User: The target is RACK1, a eukaryotic protein of the small ribosomal subunit, or possibly just part of it.

Target sequence: MTEQMTVRGTLKGHSGWVTQIATTPQYPDMILSASRDKSIIMWKLTRDETNYGIPQRSLKGHSHFVSDVVISSDGQFALSGAWDGTLRLWDLTTGVTTRRFVGHTKDVLSVAFSADNRQIVSGSRDKTIKLWNTLGVCKYTIQVSVESGQLQAEDQPHRPHWIPEHSDSLS

Starting minibinder: MKKKKRKYTLDFKDISKGDDPRYSMTIRNDDGKPISPRALLIIGVAIAVYLKENGKAPKRMTLEIEEEEEQ

Structure prediction before any mutation:
Amino acid sequence: MTEQMTVRGTLKGHSGWVTQIATTPQYPDMILSASRDKSIIMWKLTRDETNYGIPQRSLKGHSHFVSDVVISSDGQFALSGAWDGTLRLWDLTTGVTTRRFVGHTKDVLSVAFSADNRQIVSGSRDKTIKLWNTLGVCKYTIQVSVESGQLQAEDQPHRPHWIPEHSDSLS
Amino acid sequence: MKKKKRKYTLDFKDISKGDDPRYSMTIRNDDGKPISPRALLIIGVAIAVYLKENGKAPKRMTLEIEEEEEQ
Repeated sequence: MTEQMTVRGTLKGHSGWVTQIATTPQYPDMILSASRDKSIIMWKLTRDETNYGIPQRSLKGHSHFVSDVVISSDGQFALSGAWDGTLRLWDLTTGVTTRRFVGHTKDVLSVAFSADNRQIVSGSRDKTIKLWNTLGVCKYTIQVSVESGQLQAEDQPHRPHWIPEHSDSLS
Repeated sequence: MKKKKRKYTLDFKDISKGDDPRYSMTIRNDDGKPISPRALLIIGVAIAVYLKENGKAPKRMTLEIEEEEEQ
């Protein structure tokens, strides 16, 4: 989008840096925010000037900075990654962790669902990508090396949710 | 905000041990700049799709990823 953005309100509730925000079209008034305070907050947007958003739930369980959060394409689950080396799958209806993903040996920096929500992908400071099923089983580990540069060591800049234009191209 | 397509060449070698399926992946980009965690994640999703469809990684994969440029 090339539209000019304006601030419409602020959401206050985290005691550390917000690292990621996730939204979903299934619940347009719901926002998830991940933070270095080790928590994820689920917000309900009211869009009114006095209370732009109300914290509905706090998703607690990670023991270190939460680096990333995403919402499944059906809007029912969230997936998070943290510096405790784990991912967590959250049931958004109940707010509880349904699976822990253990296997990375350093901070988890980024997470994603596959398009069908049946595969989970994680990237870690341990220089691997791990591919998981939704039951928490690591199916593949990909050791990453970069011939002409190096992996960035930190979280991505905080950005609104967007979809990559191209994710799979075979030539 | 600028968006730019970046090309990545990915070379895979099967380095599995026992029941631990594992690949070594070497990434080359044409511009020599660092690879972001977001780009790596997009690459990982592409690999996951390929593995589901084919049962093994390709020897080489090329991808173009649209990314934002920072000043």

What site does the binder use?

Advisor: A strand edge and the hydrophobic surface beside it. All structures and outcomes here are computed, not measured by experiment. The binder's second strand and preceding loop form backbone hydrogen bonds with target T141, Q143, S145 and E147. Its helix covers target V121, I129, L131 and I142, and binder K52 forms a salt bridge with target D116.

User: How would M25V with S36N change the interaction?

Advisor: They are predicted to weaken it. On the binder's second strand, M25 rests against target I142 and V144. Valine keeps the backbone bonds but loses V144, perhaps because it is shorter. Loop residue 36 gives up a faint contact with target Q152, and as the binder shifts, its L40 also leaves V144.

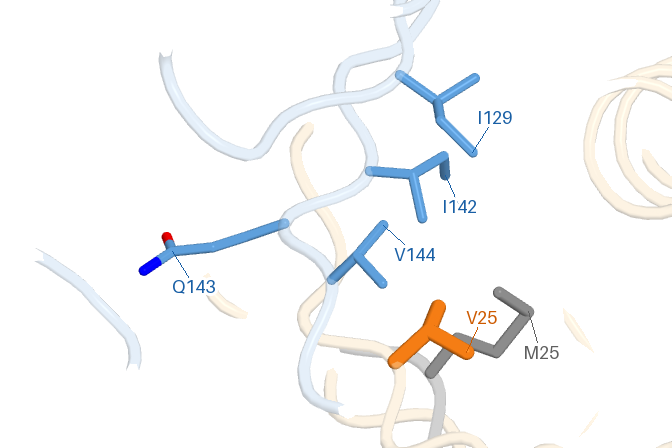
M25V beside target I129, I142, Q143 and V144, with the old side chain gray, the new orange and target residues blue. Dashes in these pictures mark polar contacts in a single prediction; only those that persist from model to model count as bonds in the text.

User: Verdict on I15L with R28E?

Advisor: Strongly detrimental, by prediction. The binder's loop residue 15 stops grazing target Q143, and strand residue 28 loses target E147. Repulsion between the two glutamates is plausible, though neither mutation is isolated.

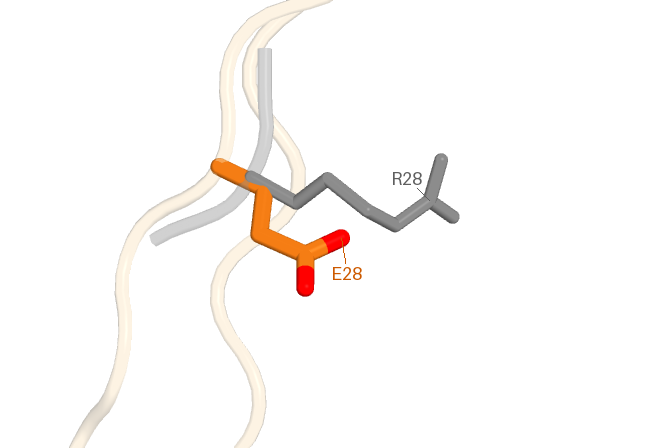
R28E, with the old binder overlaid on the new pose.

User: Do S36Q and L51Y make a better or worse binder?

Advisor: A far worse one, as modelled. The binder's helical L51 lies against target Y140, where tyrosine may be too bulky. The variant cannot be placed reliably, so its contacts are unknown.

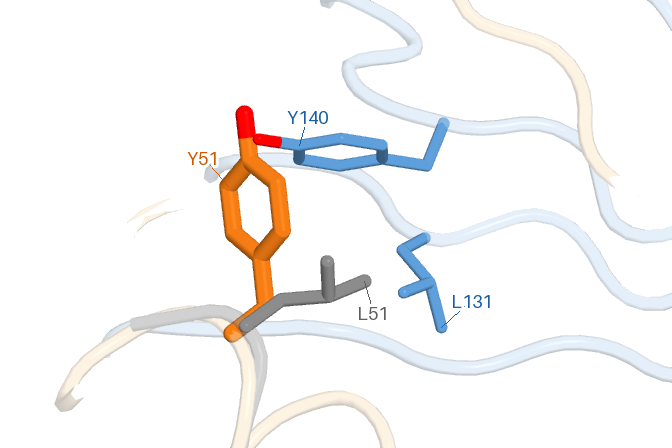
L51Y laid onto the earlier pose, beside target L131 and Y140.

User: How would R28Q with E68W affect binding?

Advisor: They are expected to weaken it. Glutamine only brushes target E147, which arginine leans on, and lacks the complementary charge. Position 68, on the binder's third strand, makes no lasting contact either way.

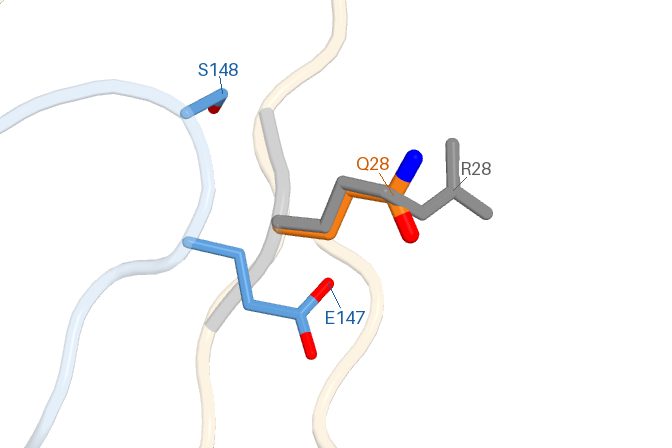
R28Q near target E147 and S148.

User: Verdict on R28K with E68H?

Advisor: Detrimental in the prediction. Lysine keeps the charge but merely skims target E147 and G149. Binder H68 stays unengaged, and binder L40 loses target V144. Arginine's reach and shape may matter alongside its charge.

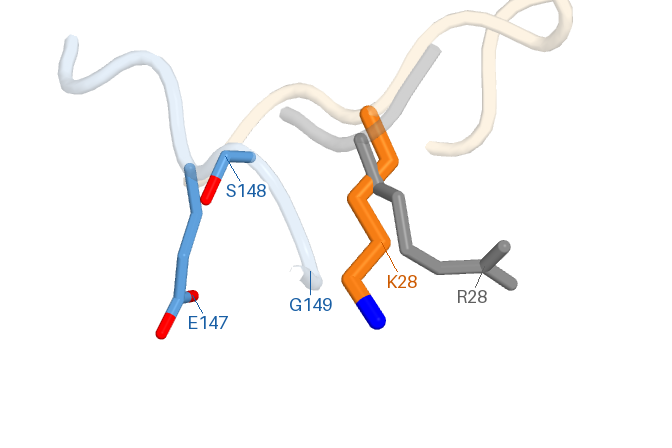
R28K near target E147, S148 and G149.

User: Is the binder better or worse with D11N and R38E?

Advisor: Predicted to be much worse. Neither position, on the binder's first strand and helix respectively, holds the target before or after. The binder adopts a different pose, which these contacts don't explain.

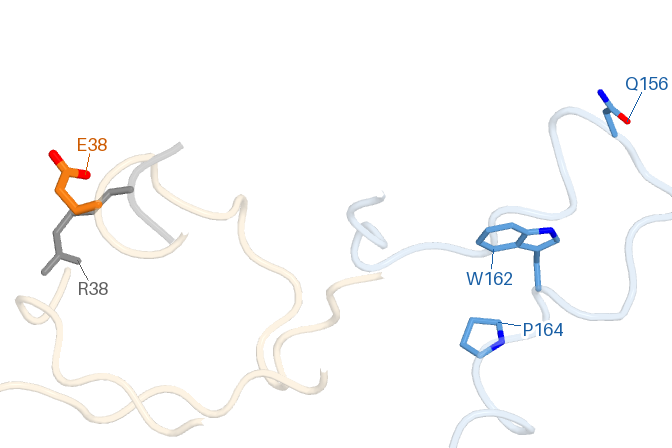
R38E with target Q156, W162 and P164.

User: What would I35V with I47V do to the interaction?

Advisor: They are predicted to strengthen it, and both enter the working design. The binder's loop residue 35 still meets target V146 but sheds backbone bonds to target Q150 and Q152. Helix residue 47 keeps target I142. Trimming a carbon from each may let the binder settle more comfortably, though their contributions can't be separated.

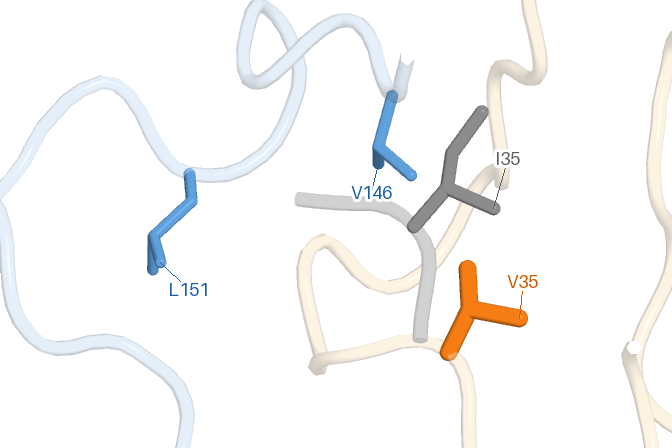
I35V beside target V146 and L151.

User: Verdict on I15R with P21K?

Advisor: Computed as detrimental. In the binder's loop, K21 preserves proline's contact with target Y140 and backbone bond to target T141. Binder residue 15 loses its light touch on target Q143, and the pose moves. These small contact changes offer little explanation.

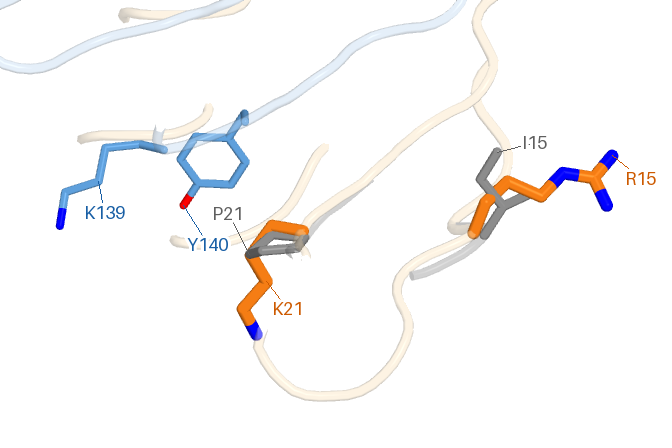
P21K and I15R with target K139 and Y140, the old binder overlaid on the new pose.

User: Do I15V and R28L give a better or worse binder?

Advisor: A far worse one, by prediction. Binder V15 still grazes target Q143, while L28 grazes target E147 but no longer Q150. The larger losses may lie elsewhere: binder I27 and L40 come away from target V144 and I129, respectively.

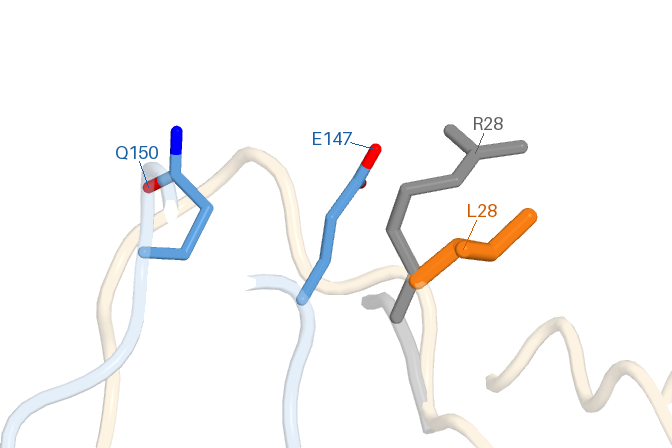
R28L near target E147 and Q150.

User: How would M25F with N29Q change binding?

Advisor: They are expected to weaken it greatly. The binder takes another pose, with residue 25 losing both its hydrophobic contacts and its strand pairing, and loop residue 29 no longer brushing target Q150. A rigid ring may not fit where flexible methionine does.

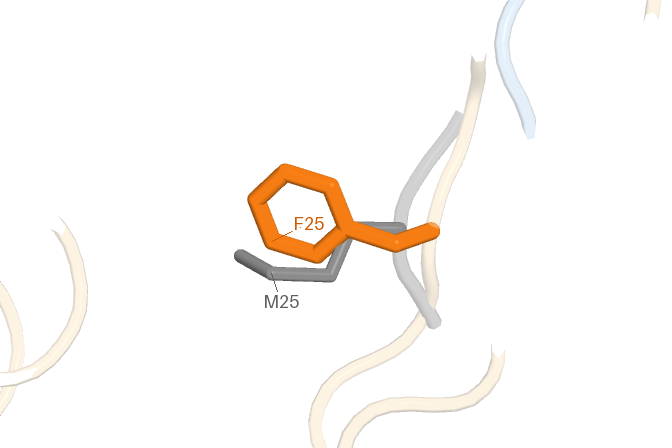
M25F, with the old binder overlaid on the new pose.

User: Verdict on P21K with L41A?

Advisor: Beneficial, as modelled, so both join the working design. Binder K21 retains proline's contacts. On the helix, L41 presses against target S110, V111, A112 and V121, whereas alanine hardly reaches them. Meanwhile, binder P37 gains contact with target L109 and a backbone hydrogen bond to target S110. The smaller side chain may let this end of the helix approach, although this step doesn't isolate it.

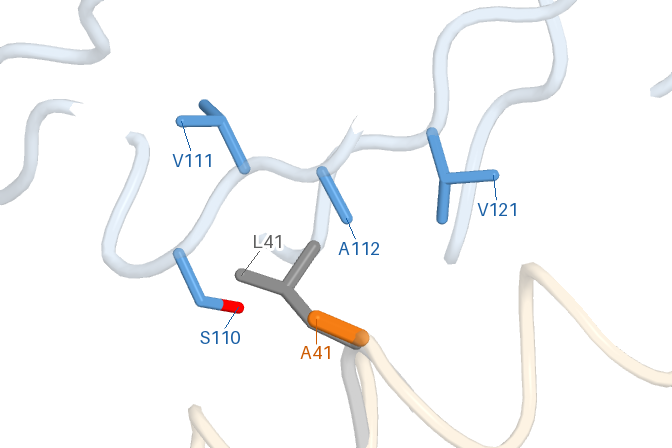
L41A beside target S110, V111, A112 and V121, the old binder overlaid on the new pose.

User: Better or worse with N29V and V45E?

Advisor: Predicted to be worse. The binder's helical V45 sits against target V121, and glutamate loses that contact, plausibly because charge suits a hydrophobic surface poorly. Binder residue 29 loses its faint contacts, and P37 its new ones, although L51 gains target L131.

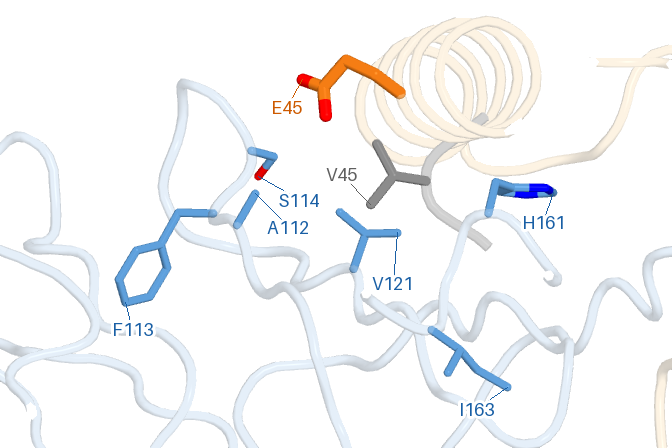
V45E with target A112, F113, S114 and V121.

User: How would R28E with R38E alter the interaction?

Advisor: They would weaken it sharply, according to the prediction. In the working design, R28 now forms a salt bridge with target E147, and R38 skims target S110. Reversing both charges leaves no dependable pose. Repulsion from E147 could contribute.

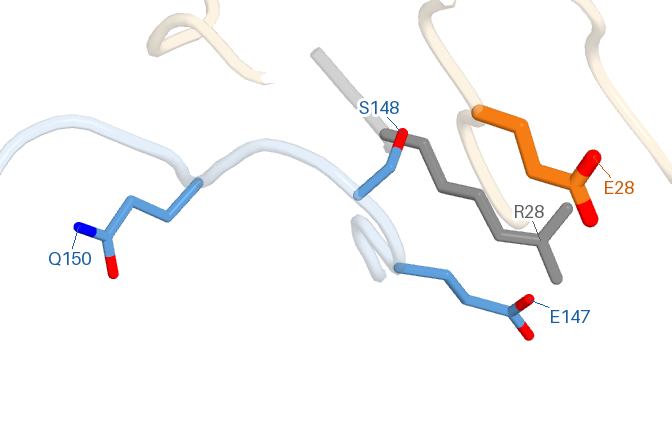
R28E with target E147, S148 and Q150.

User: Verdict on T62R?

Advisor: Predicted to be about neutral, and it isn't kept. Neither side chain at this position on the binder's third strand engages the target consistently.

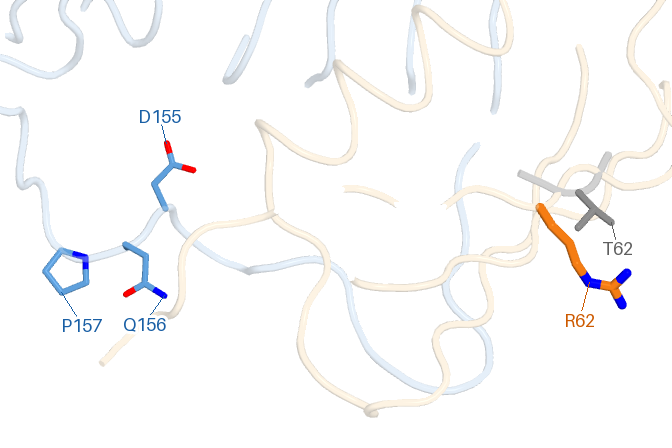
T62R with target D155, Q156 and P157.

User: Do R22L and M61H make the binder better or worse?

Advisor: Much worse, as computed. On the second strand, L22 keeps target T141 and adds Q143, while third-strand residue 61 has no stable contact in either form. The binder shifts, however, and its P37 leaves target L109 and S110 as V45 leaves target V121. Those helix losses may outweigh the local gain.

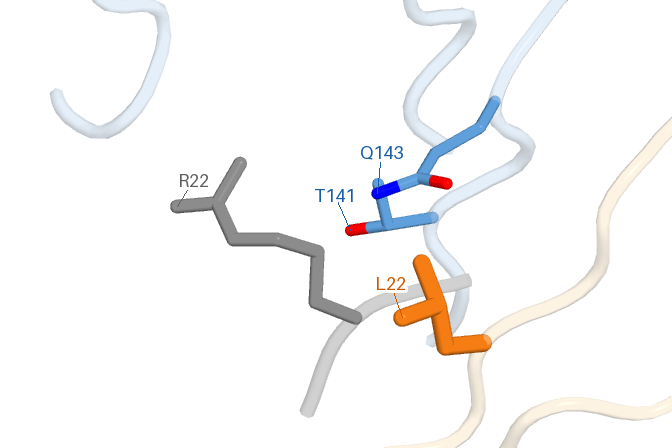
R22L beside target T141 and Q143.

User: What would R38L with K52R do to binding?

Advisor: They are predicted to weaken it severely. The binder's helix lands differently: L38 meets target Q119 and L131, while residue 52 trades target Q119 and the D116 salt bridge for target L109, hydrogen bonding to its backbone. Keeping the positive charge doesn't preserve the bridge in this pair.

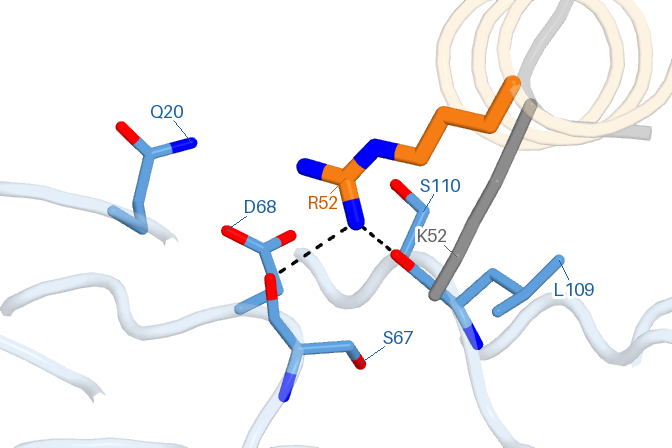
K52R with target D68, L109 and S110, the old binder overlaid on the new pose.

User: Verdict on M25K with R28Y?

Advisor: Detrimental, as modelled. In a changed pose, binder K25 abandons the strand pairing and target I142 and V144, only grazing target H166, S167 and D168. Binder residue 28 loses its salt bridge. Adding charge at a hydrophobic spot and removing it beside an acid could both hurt.

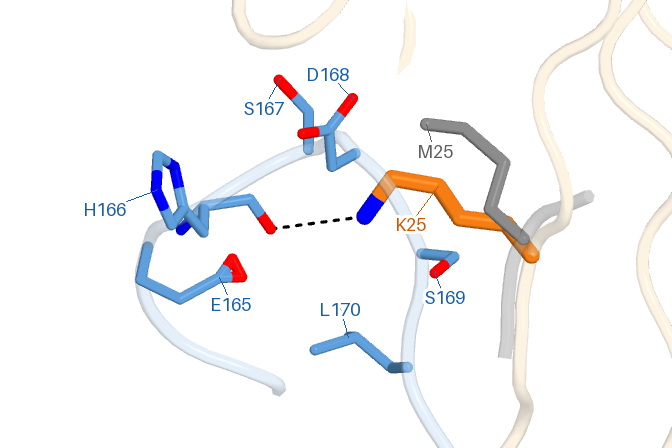
M25K near target H166, S167 and D168, the old binder overlaid on the new pose.

User: Does V49A give a better or worse binder?

Advisor: A better one by prediction, and it is kept. Both side chains at this helix position only brush target Q119. The binder shifts, and its K52 stops leaning on that glutamine. The gain belongs to this single mutation, but the contacts don't show why.

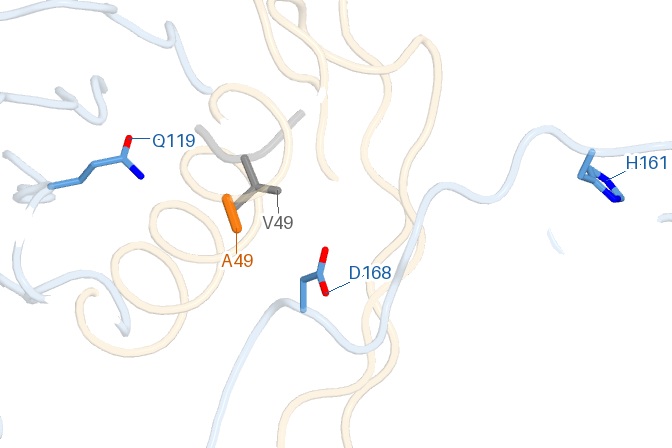
V49A with target Q119, H161 and D168.

User: Which design is best overall?

Advisor: The one carrying P21K, I35V, L41A, I47V and V49A. It is predicted to be far better than the start, with a confidently modelled interface.

Final sequence: MKKKKRKYTLDFKDISKGDDKRYSMTIRNDDGKPVSPRALAIIGVAVAAYLKENGKAPKRMTLEIEEEEEQ

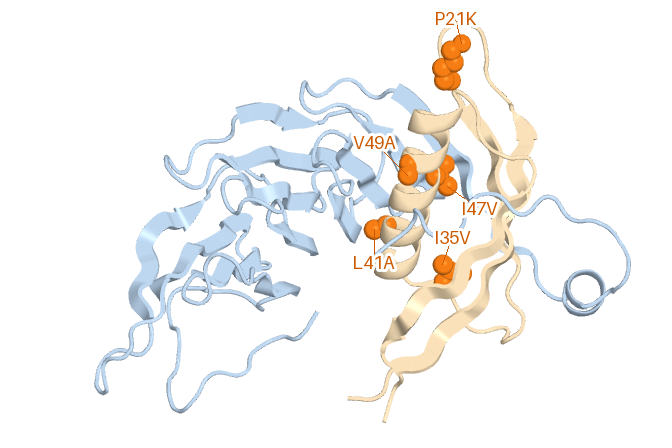
The final complex, with the target pale blue, the binder pale orange and mutated side chains as orange spheres.

User: What does this target want from a binder?

Advisor: The predictions favor a strand whose backbone, at binder positions 21, 23, 25 and 27, pairs with target T141 through E147. Along it, binder Y23 meets target Y140, flexible M25 spans target I142 and V144, I27 covers target V144 and V146, and R28 bridges to target E147.

They also favor a hydrophobic helix face, with binder P37, L40, V45, A48 and L51 against target L109, I129, V121, L131 and Y140, respectively, and binder K52 paired with target D116. Smaller side chains are favored nearby: valine at binder 35 and 47, and alanine at 41 and 49, though only the last is tested alone.

The predictions argue against charge at binder 25 or 45, aromatic rings at 25 or 51, and replacing binder R28 or R38. Each of those warnings rests on paired mutations, so the blame on any one residue is an inference.